Designing a minibinder against bacterial ribosomal protein uL22

The surface that the binder covers on uL22, a protein of the large ribosomal subunit in bacteria, is made of helices and adjoining loops. It combines nonpolar and aromatic side chains with several basic residues and a glutamate. All structures and outcomes here come from a computational model and have not been checked by experiment.

Target sequence: MEAICRARYLKISQKKMIRFINVVRGRRLDLVLEYLDTLPHKGAKYLAKALRSAYANLVNNKGSKAKMSEVFVKDIAVNQAFSLKRVMPRARGSADIIRRRFCSLYVVVSDELNSVKG

Starting binder sequence: PSPAELYDRMEKLFDDFYEKMAEEDDPEIQKELEKDFIRENLEVIKEAPGDPEIKKRKLKAFKYILAEL

Predicted structure:
Amino acid sequence: MEAICRARYLKISQKKMIRFINVVRGRRLDLVLEYLDTLPHKGAKYLAKALRSAYANLVNNKGSKAKMSEVFVKDIAVNQAFSLKRVMPRARGSADIIRRRFCSLYVVVSDELNSVKG
Amino acid sequence: PSPAELYDRMEKLFDDFYEKMAEEDDPEIQKELEKDFIRENLEVIKEAPGDPEIKKRKLKAFKYILAEL
């Protein structure tokens, strides 16, 4: 069984979020959540919340009896939601552009191990 | 060291890691930066005051992530 969660409009760049999710993709959910809860960052908090929501869906909507220690982060996808460009005025004749990036997060949790190893 | 000081240390470690990772595109170097970050956090967790059982769980989680890298 597997379940999903989507989170949109996260105030973190896709590149920064990808660094977090590559560390946790494919790993055991209970340990991943303990890791993320320790980190003092909004991205880690948003990811932990999404994973908990996906686990709740797995248990409540799919009927899984698996404990978090038996559930794995099957996949995480991050897409650029949109970006905001800001112009920072400087001395006459120049301006800086500051890019604000947002992302969408999509997580999949599963109580099944991959039966074929890569 | 107070809990607030340890939290501040972890925030500084994370900000530094974040800036290094944002500028790095080589996946092998990124992996080494991730390992270093986790090792530094392990040291902060060892120094943290509080419930020893909570510390054991956090250490287990970080060691697990480090070993899987």

The binder has 69 residues in three helices. At the start, helix 1 runs from target Pro40 and His41 to target Lys16 and Arg19, helix 2 touches target Val23, and helix 3 covers target residues between Arg27 and Leu39. Each round makes replacements in the best design so far, called the template.

Round 1 changes binder Phe14 to Leu in helix 1, and the replacement is predicted to be tolerated. The phenylalanine ring lies against target Phe20 and His41, whereas the smaller leucine reaches only His41. The contact with Phe20 therefore seems dispensable in this design. With nothing gained, the template keeps Phe14.

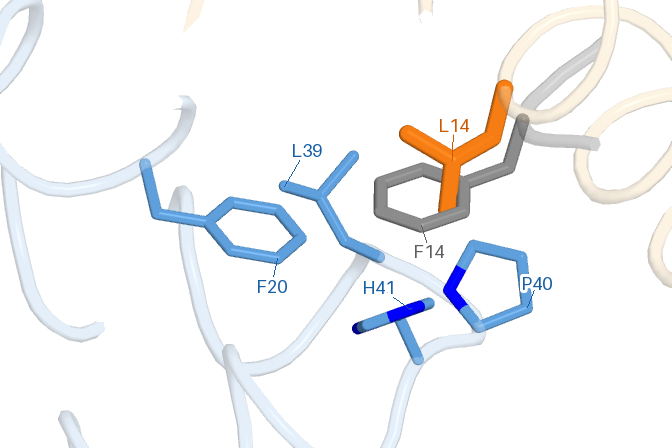
Binder Phe14 (gray) to Leu (orange), with target Phe20, Leu39, Pro40 and His41 in blue. Only one of the repeated predictions is pictured each time, with dashes for its possible hydrogen bonds; a bond that most other predictions lack is treated as absent in the text.

Round 2 changes binder Tyr18 to Asp, a turn further along helix 1, and predicted binding is far stronger. Tyrosine simply rests against target Lys16, while aspartate forms salt bridges with both Lys16 and Arg19. Binder Phe14 also gains contact with target Arg19. A negative charge probably suits this basic patch much better than a neutral ring does. This design becomes the template.

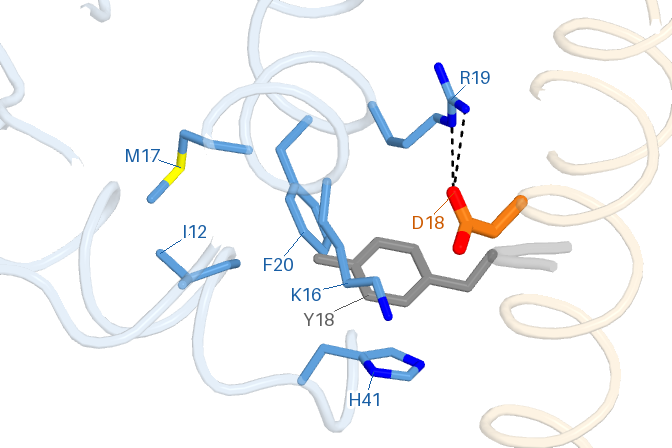
Binder Tyr18 to Asp, with target Lys16, Arg19 and their neighbours.

Round 3 combines binder Met10 to Thr, Glu34 to Ala and Phe37 to Leu, and comes out far behind in the prediction. In the template, Met10 in helix 1 lies against target Thr38 and Pro40, while Glu34 and Phe37 in helix 2 meet target Val23 and Leu39, respectively. The variant cannot be placed reliably on the target. Every new side chain is smaller, so lost packing is a plausible cause, but no single replacement can be blamed.

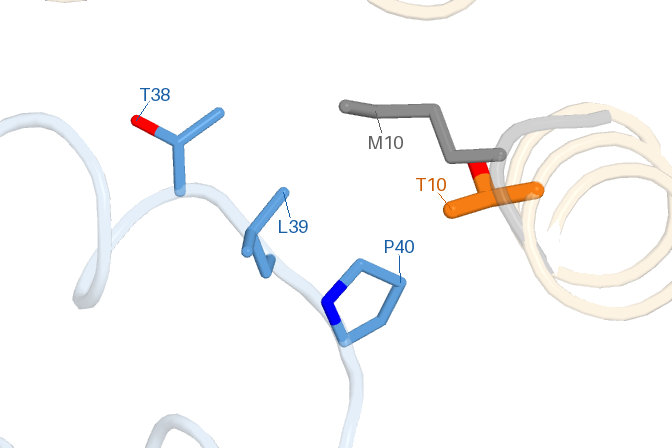
Binder Met10 to Thr, with target Thr38, Leu39 and Pro40.

In round 4, binder Phe14 to His, Glu34 to Phe and Tyr64 to Trp together give a much poorer predicted binder. Phe14 normally sits among target Lys16, Arg19, Phe20 and His41, and binder Glu34 touches target Val23. Tyr64 in helix 3 covers target Arg27, Arg28 and Leu31 and hydrogen-bonds to the Arg28 backbone. The model finds no dependable arrangement for the variant. Added polarity at 14, lost charge at 34 or a larger ring without a hydroxyl at 64 could each contribute.

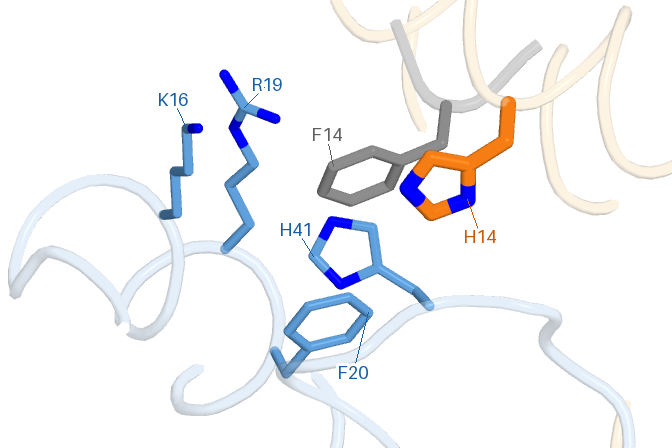
Binder Phe14 to His, with target Lys16, Arg19, Phe20 and His41.

Round 5 changes binder Glu11 to Tyr, Ile45 to Gln and Arg57 to Met, one in each helix, and is predicted to diminish binding greatly. Glu11 contacts target Pro40, Ile45 contacts target Thr38, and Arg57 forms a salt bridge with target Glu34. How the variant would sit is uncertain. Methionine cannot keep that salt bridge and glutamine makes a nonpolar contact polar, either of which may matter.

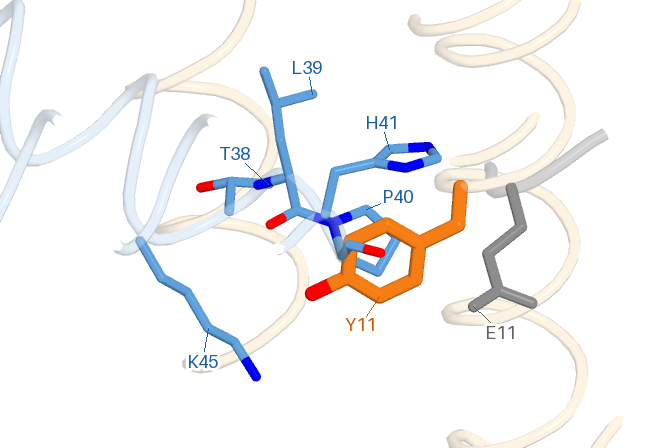
Binder Glu11 to Tyr, laid onto the earlier design's pose, with target Pro40, His41 and nearby residues.

Round 6 brings binder Glu11 to Asp, Arg57 to Asn and Phe62 to Lys, a set predicted to be very damaging. Besides altering the residues that meet target Pro40 and Glu34, it removes the helix 3 ring that lies against target Tyr35, Thr38 and Leu39. No trustworthy complex emerges. A charged lysine is probably ill suited to that largely nonpolar patch, although its effect is not isolated.

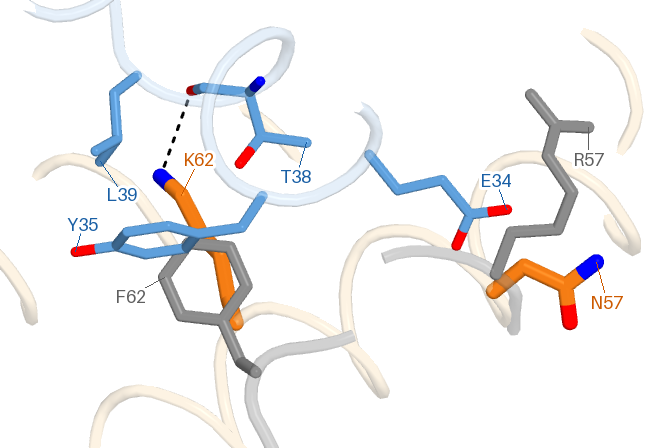
Binder Phe62 to Lys and Arg57 to Asn, with target Glu34, Tyr35, Thr38 and Leu39.

Round 7 changes binder Glu5 to Ala, and predicted binding is essentially unchanged. Neither side chain makes lasting contact with the target from this position early in helix 1, which fits the neutral result. The template still differs from the start only by Asp18.

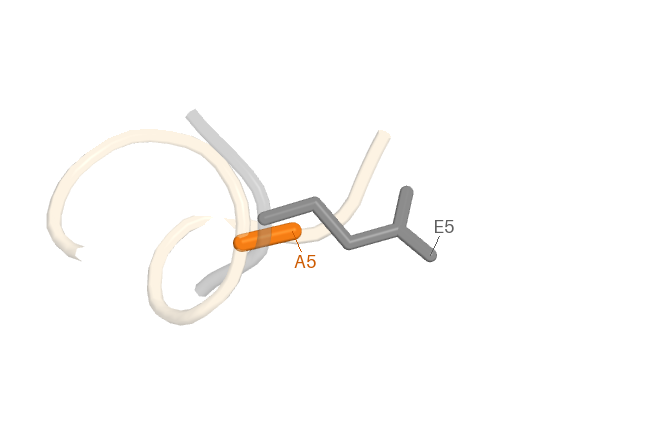
Binder Glu5 to Ala, with no target residue close enough to be drawn.

Round 8 combines binder Tyr7 to Lys, Glu11 to Met and Glu19 to Arg, all in helix 1, and is predicted to boost binding. Tyr7 only grazes target Pro40 in the template, whereas Lys7 settles against it. Met11 keeps the glutamate's contact with Pro40 and extends to target His41, and binder Met10 gains a backbone hydrogen bond with His41. Binder position 19 has no persistent target contact before or after. A closer fit around this target loop may explain the gain, but the credit belongs to the set. All three replacements enter the template.

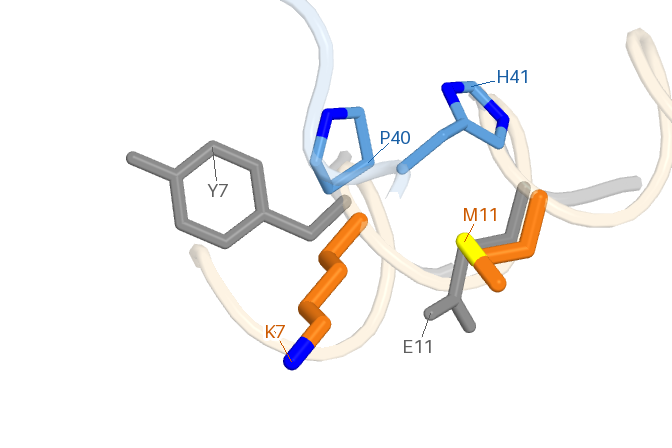
Binder Glu11 to Met and Tyr7 to Lys, with target Pro40 and His41.

Round 9 changes binder Lys58 to Arg in helix 3, and comes out level in the prediction. Both side chains are long and positively charged, and both lie against target Thr38, so they appear to do the same job. The template retains lysine.

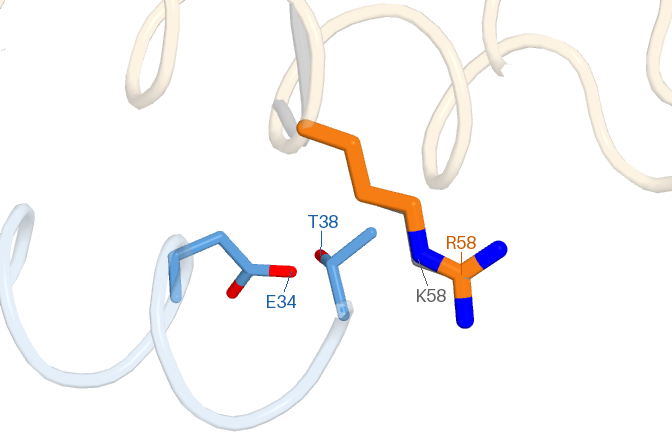
Binder Lys58 to Arg, with target Glu34 and Thr38.

In round 10, binder Glu68 to Gln, at the end of helix 3, is predicted to be tolerated. Glutamine preserves both the packing and the backbone hydrogen bond with target Arg27. The negative charge seems to add little here, despite the neighbouring arginine. Glu68 stays.

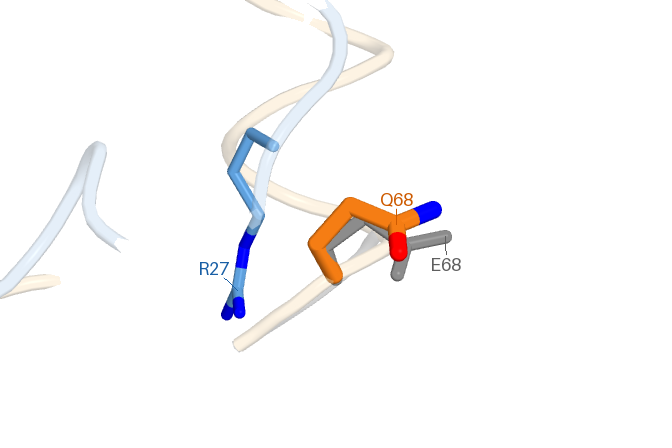
Binder Glu68 to Gln, with target Arg27.

Round 11 changes binder Glu34 to Arg in helix 2, and predicted binding is far weaker. Either residue touches target Val23, but contacts shift elsewhere. Binder Met10 loses its hydrogen bond with target His41, Met11 parts from His41, and Phe14 parts from target Arg19. New contacts with target Thr38 and Leu39 do not compensate. One reading is that reversing the charge near target Arg19 unsettles the seating of helix 1.

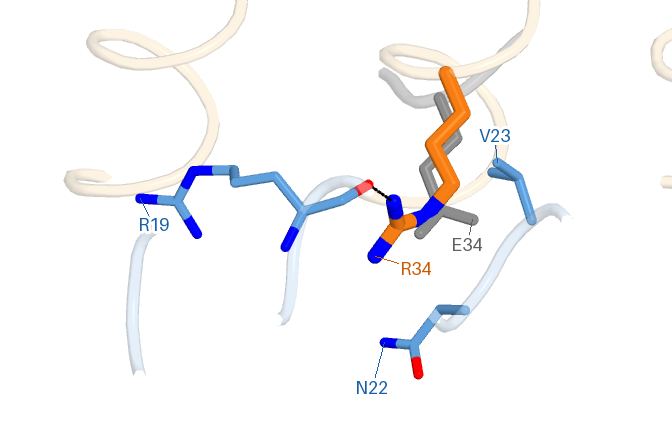
Binder Glu34 to Arg, with target Arg19, Asn22 and Val23.

Round 12 makes the binder replacements Phe17 to Leu, Asp25 to Ser and Phe37 to Tyr, and the result is a far poorer predicted binder. Leu17 in helix 1 still meets target Arg19, and loop position 25 holds no stable contact either way. Tyr37 brushes target Tyr35 and Leu39, as phenylalanine does, and also His41. Elsewhere, binder Met10 loses its hydrogen bond with target His41 and binder Leu69 leaves target Val23. These modest changes do not readily explain so large a drop.

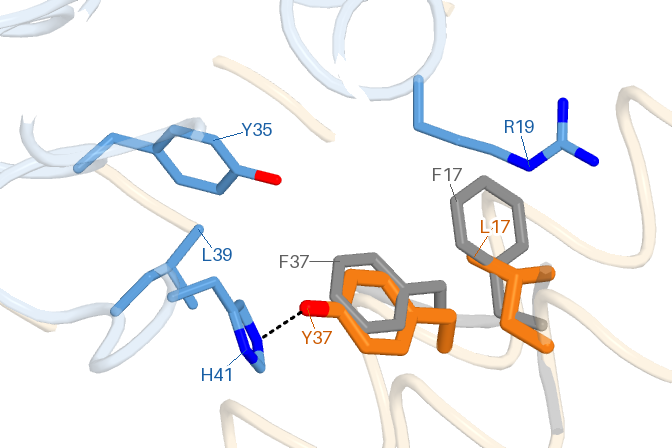
Binder Phe37 to Tyr and Phe17 to Leu, with target Arg19, Tyr35, Leu39 and His41.

Round 13 combines binder Phe37 to Ala, Lys58 to Ser and Lys60 to Arg, and is predicted to be severely damaging. In the template, Phe37 skims target Tyr35 and Leu39, Lys58 rests on target Thr38, and Lys60 on target Leu31. The variant's position on the target is unresolved. Shortening residues 37 and 58 may leave gaps at the interface or between the binder's own helices.

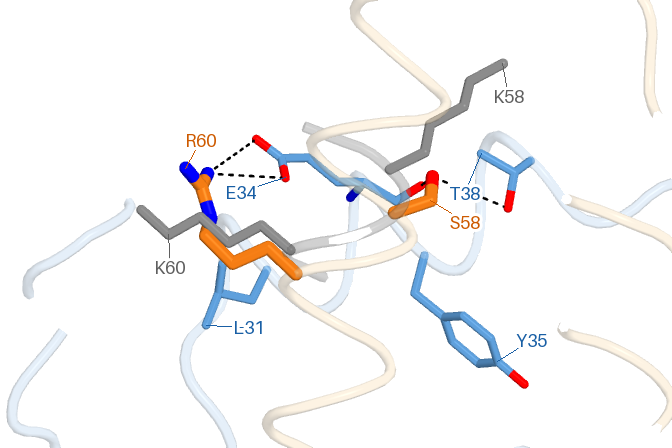
Binder Lys58 to Ser and Lys60 to Arg, with target Leu31, Glu34, Tyr35 and Thr38.

Round 14 changes binder Lys60 to Arg alone, and predicted binding stays about the same. Both residues lie against target Leu31 and hold a positive charge close to target Arg28, so any repulsion remains. This suggests that the previous round's loss involves position 37, position 58 or both. The template keeps Lys60.

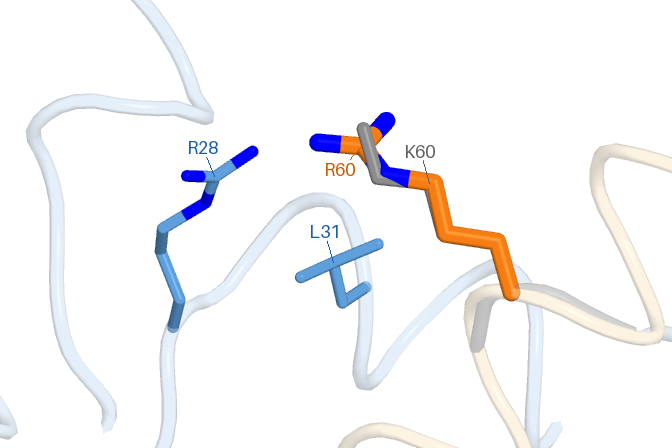
Binder Lys60 to Arg, with target Arg28 and Leu31.

Round 15 changes binder Ala61 to Lys in the middle of helix 3, and comes out far behind in the prediction. Alanine nestles among target Leu31, Glu34 and Tyr35. Lysine gains a salt bridge with that glutamate but loses Tyr35, and binder Glu34, Arg57 and Lys60 lose their packing against target Val23, Glu34 and Leu31, respectively. New contacts from binder Ile38 and Ile65, and a salt bridge from Glu68 to target Arg27, do not offset this. The long side chain probably cannot fit without displacing the helix.

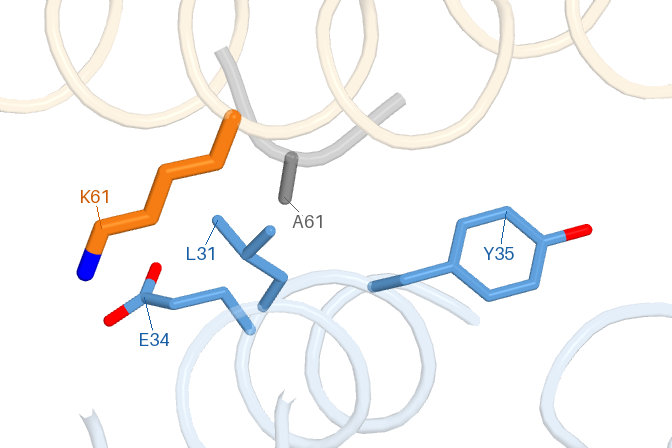
Binder Ala61 to Lys, with target Leu31, Glu34 and Tyr35.

In round 16, binder Ile38 to Val in helix 2 is predicted to be neutral. Valine makes fuller contact with target Tyr35 than the glancing isoleucine does, and binder Lys58 gains a hydrogen bond to target Thr38. These additions bring no clear advantage, and Ile38 remains.

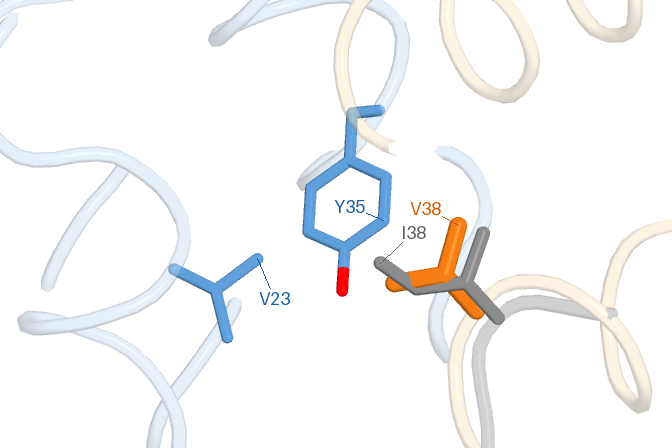
Binder Ile38 to Val, with target Val23 and Tyr35.

Round 17 changes binder Glu68 to Asp, giving an equivalent predicted binder. The shorter acid still touches target Arg27 but loses the backbone hydrogen bond. Binder Tyr64 gains one with Arg27, and Lys58 gains a salt bridge with target Glu34 and a hydrogen bond to target Thr38. The gains and the loss may balance, and the template is unchanged.

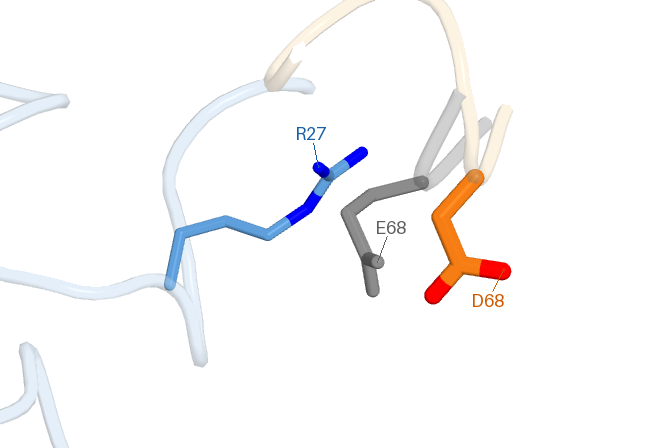
Binder Glu68 to Asp, with target Arg27.

The best design overall is the template from round 8, carrying Tyr7 to Lys, Glu11 to Met, Tyr18 to Asp and Glu19 to Arg. It is a far better predicted binder than the starting design, and its interface is modelled with confidence.

Final binder sequence: PSPAELKDRMMKLFDDFDRKMAEEDDPEIQKELEKDFIRENLEVIKEAPGDPEIKKRKLKAFKYILAEL

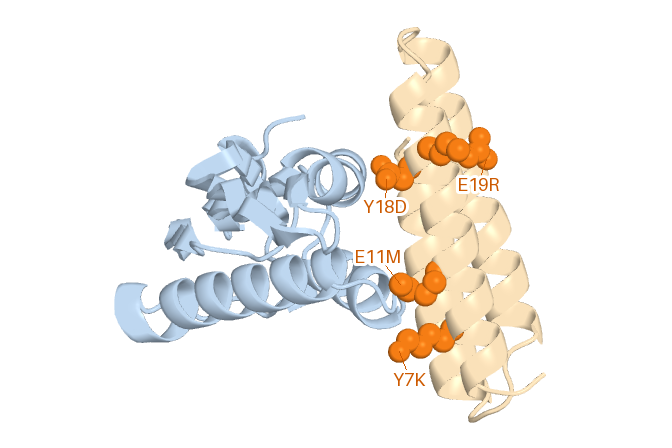
The whole final complex, with the target pale blue, the binder pale orange and the side chains that differ from the start as orange spheres.

Against this target, the predictions most clearly favor an acidic side chain at binder position 18, facing target Lys16 and Arg19. In the best design, Asp18 forms a salt bridge with that arginine, which binder Phe14, Phe17 and Met21 also contact. The predictions also favor long side chains around target Pro40 and His41, supplied by binder Lys7, Met10 and Met11, though their individual shares are unknown. Position 14 accepts phenylalanine or, at least in the starting design, leucine.

On helix 3, the favored arrangement has a small residue at binder position 61, against target Leu31, Glu34 and Tyr35. Around it, binder Phe62, Tyr64 and Ile65 supply aromatic and nonpolar packing, and Arg57 pairs with target Glu34, although none of these is tested alone. Conservative replacements at binder positions 38, 58, 60 and 68 make little difference, as does alanine at 5.

The predictions disfavor lysine at binder position 61, even with its new salt bridge, and arginine at binder position 34, where glutamate is the safest choice. Binder Phe37 is also best retained, since every combination that replaces it is predicted to bind far more weakly, even though its own part is never isolated.